# Antibody Fv mutations against a Bacillaceae glutaredoxin family protein

Target glutaredoxin family protein: MNKKKLVMYSKDQCHLCKKAKEAVQPLLEEFDLIFEEIDIYQDDELIERYSLMIPVVEYEGEMLLYGQVTKDSLRKRLLKQMPID

Starting Fv, numbered sequentially along each chain: VH: QVQLQQPGAELVMPGASVKLSCKASGYTSTKAFMHWVKQRPGEGLEWIGEIFPATGSTNDNQKFKGKATLTVDKSSSTAYMQLSSLTSEDSAVYYCAREDDLNSFLRDIYYWGQGTSVTVSS VL: DIQMTQSPSSLSASLGGKVTITCKASQDIYYYLAWYQHKPGKGPRLLIHYANNLEPGIPSRFSGSGSGRDYSFSISNLEPVDIATYYCLQYLAGYTFGAGTKLELK

Folding the sequences together gives this model.
Amino acid sequence: MNKKKLVMYSKDQCHLCKKAKEAVQPLLEEFDLIFEEIDIYQDDELIERYSLMIPVVEYEGEMLLYGQVTKDSLRKRLLKQMPID
Amino acid sequence: QVQLQQPGAELVMPGASVKLSCKASGYTSTKAFMHWVKQRPGEGLEWIGEIFPATGSTNDNQKFKGKATLTVDKSSSTAYMQLSSLTSEDSAVYYCAREDDLNSFLRDIYYWGQGTSVTVSS
Amino acid sequence: DIQMTQSPSSLSASLGGKVTITCKASQDIYYYLAWYQHKPGKGPRLLIHYANNLEPGIPSRFSGSGSGRDYSFSISNLEPVDIATYYCLQYLAGYTFGAGTKLELK
């Protein structure tokens, strides 16, 4: 089975990032996803792109949400990304 | 340009159920959430829940759990809301609504039906 | 659950005047707030999304502002067509309407 990744750009000591991680957890099971967290301070290009937006949540290279991330809002965005039968 | 068509009125008996319809026409996608909203006479708008037509997945206001059930028929582009165990408190206008384009990051509910007036007779 | 407190519940104003309506959220909603106009016998009409983005076709005399928990909506140069009930809606987490503000002419 080829699981897809949900990627979050974040940093240490980030209250919104902590809340976003809590929102993500139940969705990983629902959508059968692997979670990857990337610390933007590892890379100057990431800092330039995301520092004013973190946390940033992406799926398949597409930004779903940033800043204030809730379970319900993220779930709606993930539903729109899923394949249609 | 999306249009949402709802029946104008429903008269129903207490204790019964009613299934309200909302037919979408124009450019319509199964990847846009459909919403239901209640308004009692002289009162404001109250969100009931939403459904994602592509999957039938729902997110409901806890106040309406057990009262309202949302479904969709993708082939006819019609959303439904079934109200059960009707009482006089269910007498209201019920609107369906739809979010705008799938790629709208900051916009949400945009298209609205004209509403169905439900009267629960005694 | 996010509560919305909308003020005032009703307004009486003169043609050509200006009115301001406020909504206060129970927590920060980060601009995820919309304003709707509702006239009897019709469905609501979206005027403003993301706190201050005016919808295409809505006159510039309508405006929105605010941040955090506190948001405002204004109509300047009031016209008879503006007689309606106005609602805010938070859409950060779930969906919560304010109680509404009924606008009447003096």

Every structure and binding outcome here is computed, not measured.

## Step 1

Is VH F52V/VL L92I likely to gain or lose affinity?

Likely to lose a great deal. In the starting design, VH F52 (CDR-H2) rests on target L79 and K80 in a helix, and VL L92 (CDR-L3) on target loop residues Q68 and T70. The variant cannot be placed reliably, perhaps because valine covers less surface.

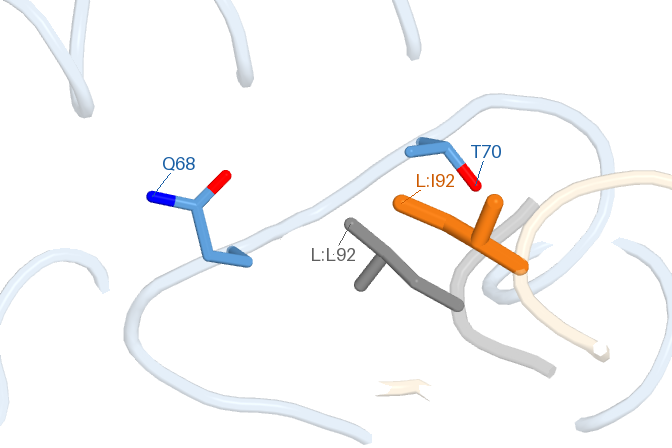
VL L92I beside target Q68 and T70, with the old side chain gray, the new orange and target residues blue. The close-ups each come from a single predicted structure, whose polar contacts are dashed; the discussion ignores those that don't recur across predictions.

## Step 2

Does predicted binding get worse or better with VH F52D/N59S?

Much worse, most likely. No dependable pose emerges. N59, also in CDR-H2, only grazes target D72, so the likelier problem is trading the ring at 52 for a charge beside target L79.

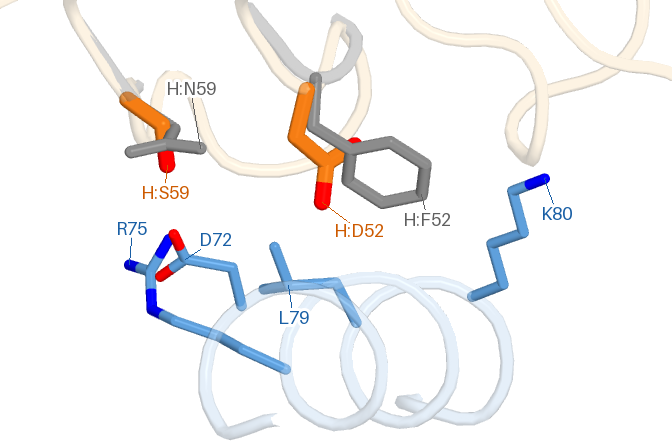
VH F52D/N59S laid onto the earlier pose, with target D72, R75, L79 and K80.

## Step 3

Does VH F52W/VL A93V improve predicted affinity?

No, it drops sharply. Tryptophan stays aromatic but may be too bulky against target L79 and K80. Valine also enlarges a CDR-L3 residue that just brushes target T70. With the pose uncertain, neither can be singled out.

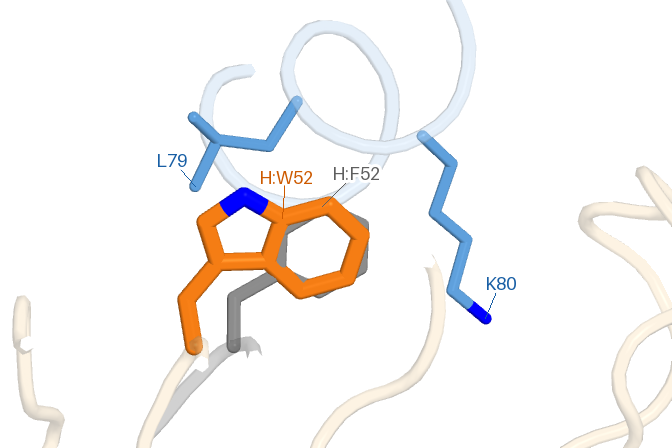
VH F52W with target L79 and K80.

## Step 4

Should VH T30N/E50I go into affinity maturation?

No; it is predicted to undermine binding. T30 (CDR-H1) hardly reaches target I84, but E50 (CDR-H2) forms a salt bridge with target K76. Isoleucine cannot pair with that charge, which may explain why no convincing complex forms in the model.

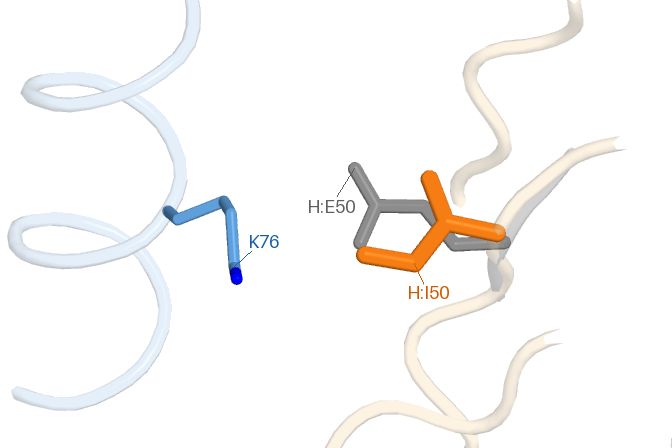
VH E50I with target K76.

## Step 5

How does VH F52V/T55I affect complex formation?

It is predicted to be strongly disfavoured. T55 (CDR-H2) only skims target L79, and a more hydrophobic residue there does not rescue V52: the placement is again unreliable. The recurring mutation suggests that the ring at 52 matters.

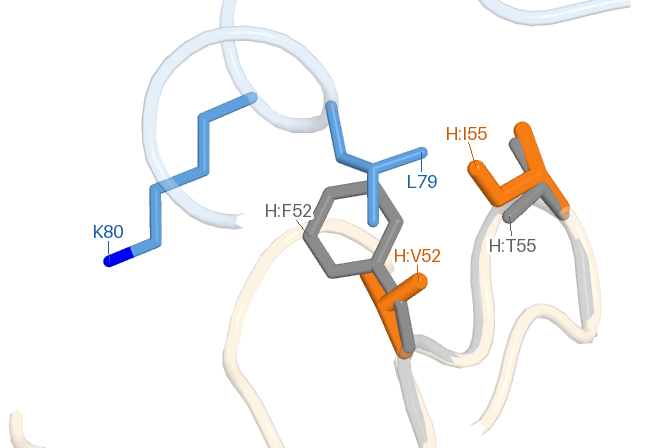
VH F52V/T55I laid onto the earlier pose, with target L79 and K80.

## Step 6

Is VH S57Y/VL Y32F better, worse or a tie?

Better, by prediction, and it becomes the current lead. In CDR-H2, Y57 gives up serine's hydrogen bond to target R75 but packs against R75 and L79. In CDR-L1, F32 meets target strand residue Y66, where tyrosine had no stable contact. VH F105 and VL Y30 add packing on target L64 and Y66 respectively, and VH E99 gains a salt bridge to target K76. Broader nonpolar contact plausibly helps.

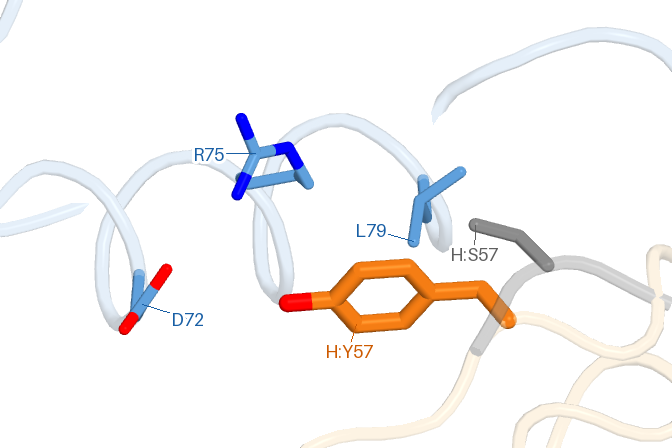
VH S57Y with target D72, R75 and L79.

## Step 7

Is VH E99D/VL Y50H likely to gain or lose affinity?

Likely to gain, so both mutations join the current lead. The shorter D99 (CDR-H3) keeps the salt bridges to target K76 and K80, and H50 (CDR-L2) keeps the hydrogen bond to target Y66. VH Y57 now hydrogen-bonds to target D72, so the smaller residues may let the interface settle differently.

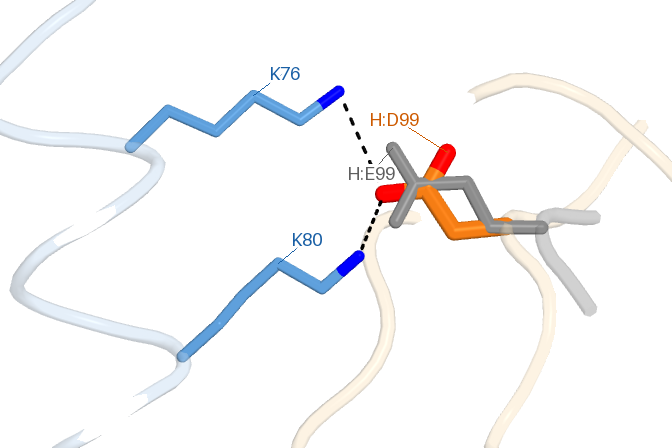
VH E99D with target K76 and K80.

## Step 8

Does predicted binding get worse or better with VH Y57I/VL Y30Q?

Far worse, most likely. I57 still contacts target R75 and L79 but has no hydroxyl for D72. In CDR-L1, Q30 bonds to the backbone of target Y66 and Q68, and its packing shifts from Y66 and G67 to Q68. VL H50 loses its bond to target Y66. The new polar contacts apparently cannot replace the tyrosines.

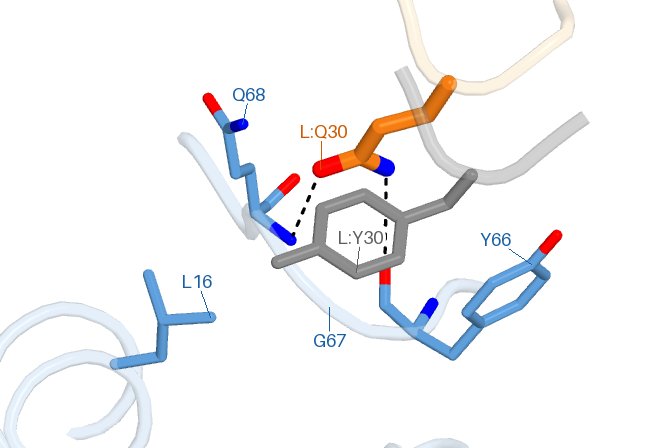
VL Y30Q with target Y66, G67 and Q68.

## Step 9

Does VL F32Y/Y91R improve predicted affinity?

No, it drops. F32 packs on target L65 and Y66; tyrosine keeps L65 but swaps Y66 packing for a backbone hydrogen bond. In CDR-L3, Y91 barely reaches target R77, whereas arginine brings a like charge close, probably causing repulsion. VH D108 gains a salt bridge to target R77, but VH Y57 loses target D72 and VL Y30 shifts its packing from target Y66 to Q68.

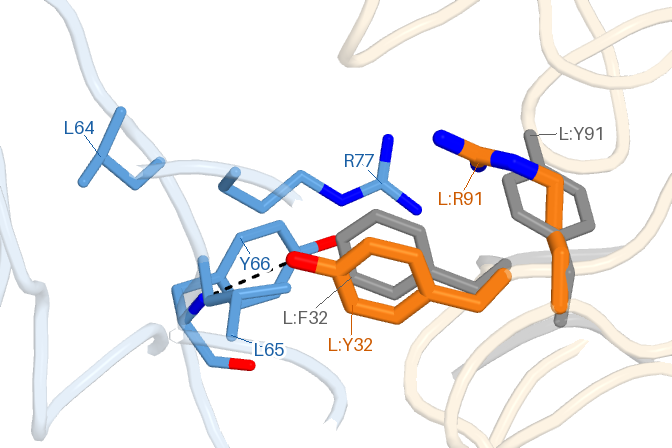
VL F32Y/Y91R with target L65, Y66 and R77.

## Step 10

Should VL Y91D/L92F go into affinity maturation?

No; it is predicted to undermine binding severely. Aspartate could in principle complement target R77, while phenylalanine may crowd target Q68, where L92 packs. No trustworthy pose is available to test either idea.

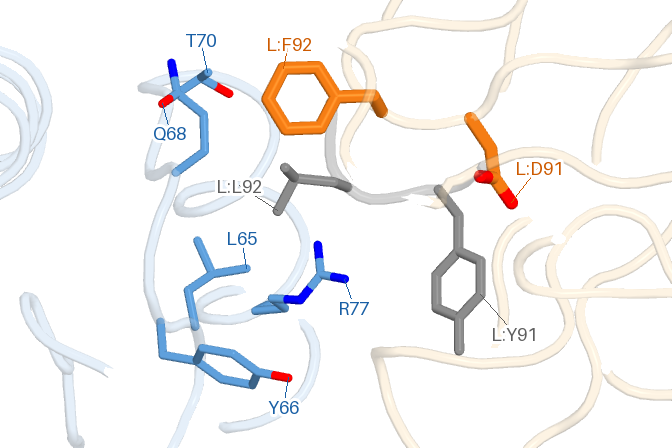
VL Y91D/L92F with target Q68, T70 and R77.

## Step 11

How does VH F52Y/L106N affect complex formation?

It is predicted to be favoured, and this becomes the current lead. Y52 loses packing on target K80 but stays against L79 and hydrogen-bonds to its backbone. Unlike valine, aspartate or tryptophan, tyrosine preserves the ring's size, and its hydroxyl offers a plausible gain. Position 106 (CDR-H3) has no lasting target contact either way, though an indirect contribution remains possible.

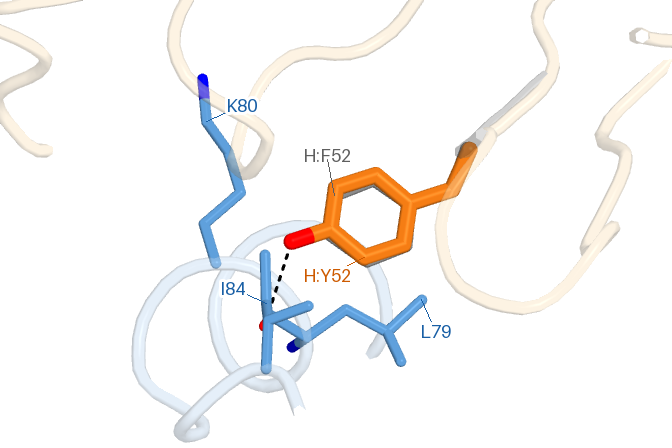
VH F52Y with target L79, K80 and I84.

## Step 12

Is VH K31Y/S104F better, worse or a tie?

Much worse, by prediction. K31 (CDR-H1) lies against I84 in the target's tail, while S104 (CDR-H3) makes no consistent contact. The added rings may disturb these loops, but the pose is too uncertain to tell.

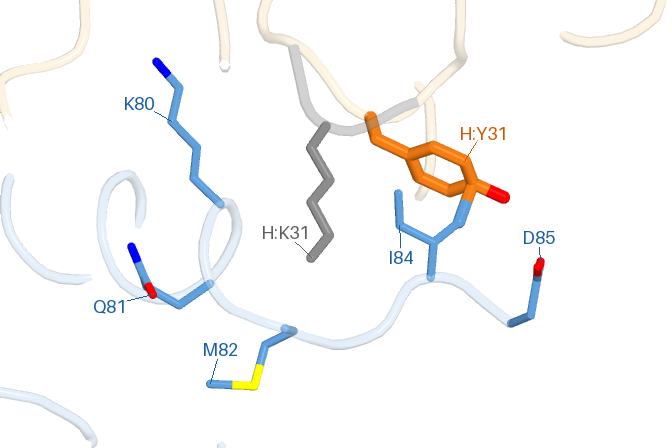
VH K31Y with target K80, M82 and I84.

## Step 13

Is VH K31Y/D99E likely to gain or lose affinity?

Likely to lose heavily. Y31 still packs on target I84, and E99 still pairs with target K76 and K80. However, VL F32 loses target L65 and VL H50 loses target Y66, suggesting a shift felt across the interface.

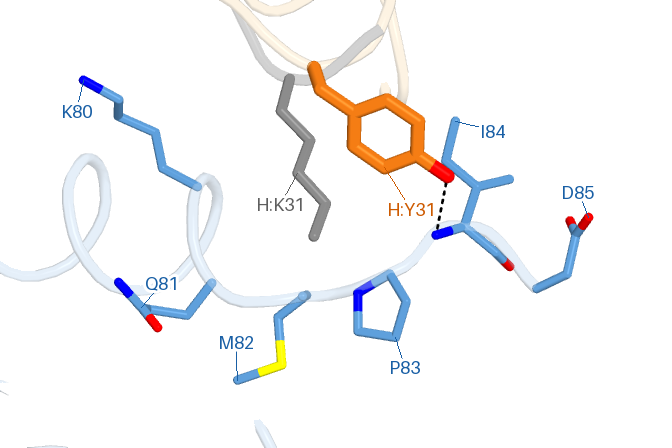
VH K31Y with target M82, P83 and I84.

## Step 14

Does predicted binding get worse or better with VH T55V/VL L92R?

Much worse, most likely. V55, like threonine, only grazes target L79. R92 keeps the packing on target Q68 and adds hydrogen bonds to the Y66 and Q68 backbone, while VH Y57 loses target D72. These contacts hardly explain so large a decline.

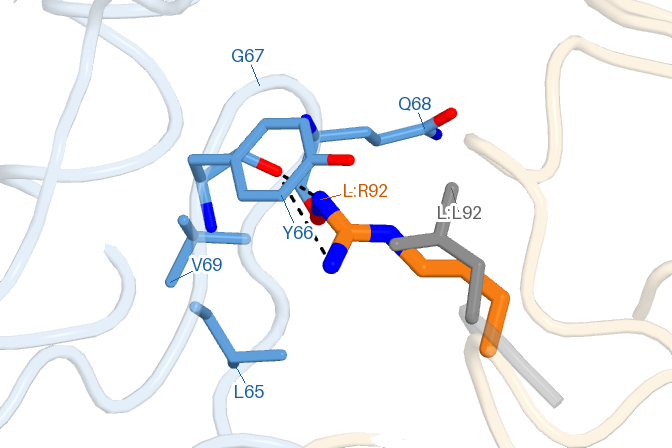
VL L92R with target Y66, G67 and Q68.

## Step 15

Does VH K31Y/VL L92R improve predicted affinity?

No, it falls steeply. The mutations replace residues that pack on target I84 and Q68, and the model finds no secure placement. Both have appeared in earlier losses, so neither alone takes the blame.

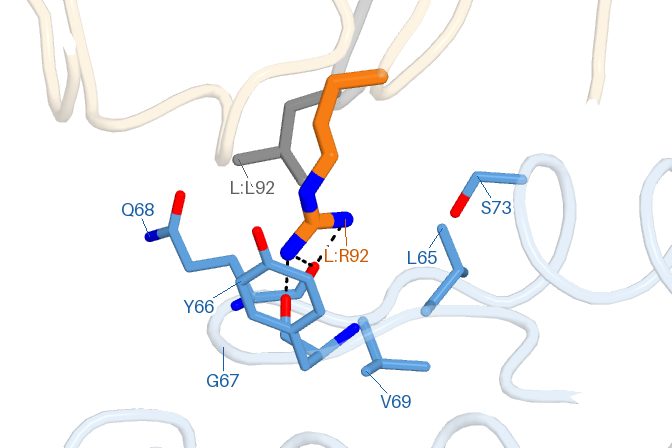
VL L92R with target Y66, Q68 and S73.

## Step 16

Should VH S104F/VL L92R go into affinity maturation?

No; predicted binding suffers badly, and the pose is unresolved. S104 has no steady target contact to lose. Isoleucine, phenylalanine and arginine at VL 92 all accompany losses, suggesting that leucine's shape suits target Q68.

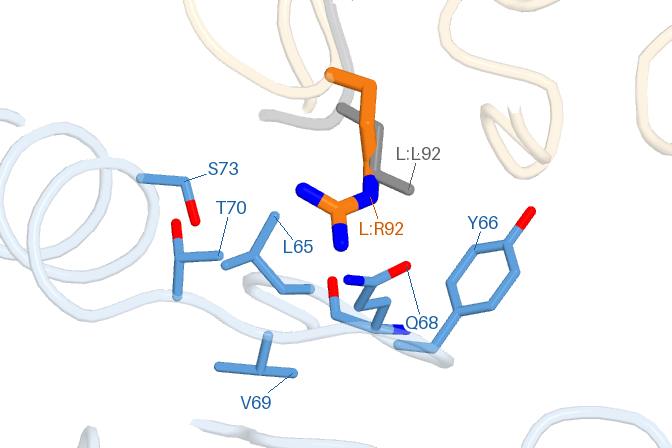
VL L92R with target Y66, Q68 and T70.

## Step 17

How does VH T55V/VL Y30D affect complex formation?

It is predicted to be strongly disfavoured. V55 remains marginal at target L79. D30 only brushes target G67 and Q68, losing tyrosine's packing and its backbone hydrogen bond to target Y66. VL H50 also loses target Y66, and VH Y57 and N59 lose target D72. As with glutamine, removing the ring probably weakens an anchor.

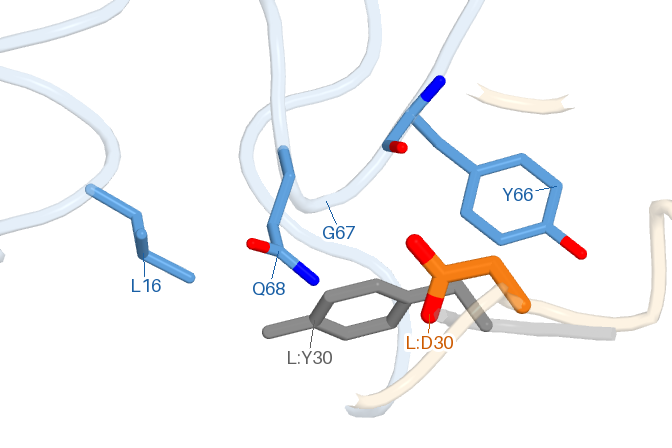
VL Y30D with target Y66, G67 and Q68.

## Step 18

Is VH D99E/I109L better, worse or a tie?

Far worse, by prediction. E99 keeps its salt bridge to target K80 but loses K76; position 109 (CDR-H3) stays without regular target contact. VH E50 and F105 gain packing on target K76 and R77, but VH Y52 loses its bond to target L79, and VH Y57 and N59 lose target D72. The longer acid may displace the helix.

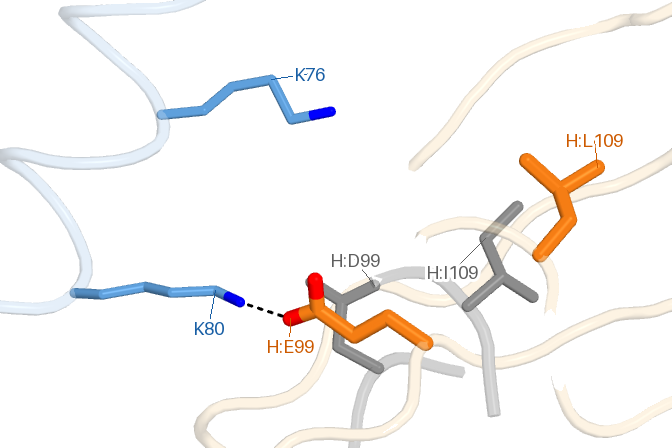
VH D99E/I109L with target K76 and K80.

## What the target wants

The best design is the step 11 lead, carrying VH F52Y/S57Y/E99D/L106N and VL Y32F/Y50H. It is predicted to bind far better than the start, with moderate confidence in its interface.

Final sequence: VH: QVQLQQPGAELVMPGASVKLSCKASGYTSTKAFMHWVKQRPGEGLEWIGEIYPATGYTNDNQKFKGKATLTVDKSSSTAYMQLSSLTSEDSAVYYCARDDDLNSFNRDIYYWGQGTSVTVSS VL: DIQMTQSPSSLSASLGGKVTITCKASQDIYYFLAWYQHKPGKGPRLLIHHANNLEPGIPSRFSGSGSGRDYSFSISNLEPVDIATYYCLQYLAGYTFGAGTKLELK

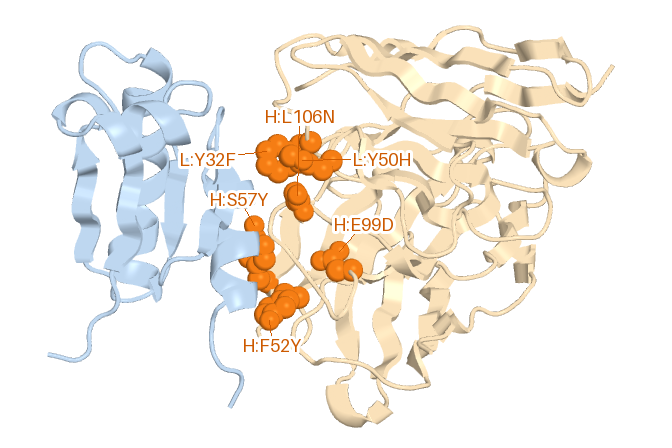
The final complex, with the target pale blue, the binder pale orange and side chains that differ from the start as orange spheres.

Because mutations are tested in pairs, individual preferences are inferences. Along the target's helix, the predictions favour acids facing K76 and K80: VH E50, D108 and the short D99. They also favour tyrosines at VH 52 and 57, which cover target L79 and R75 while hydrogen-bonding to the L79 backbone and D72.

Around target Y66, they favour aromatic packing from VL Y30, VL F32 and VH F105, with VL H50 supplying a hydrogen bond. At the edges, they favour keeping VL L92 against target Q68 and VH K31 against target I84.

The predictions argue against shrinking or greatly enlarging the ring at VH 52, removing the acid at VH 50, lengthening the one at VH 99, placing either charge at VL 91, or trading the ring at VL 30 for a smaller polar side chain.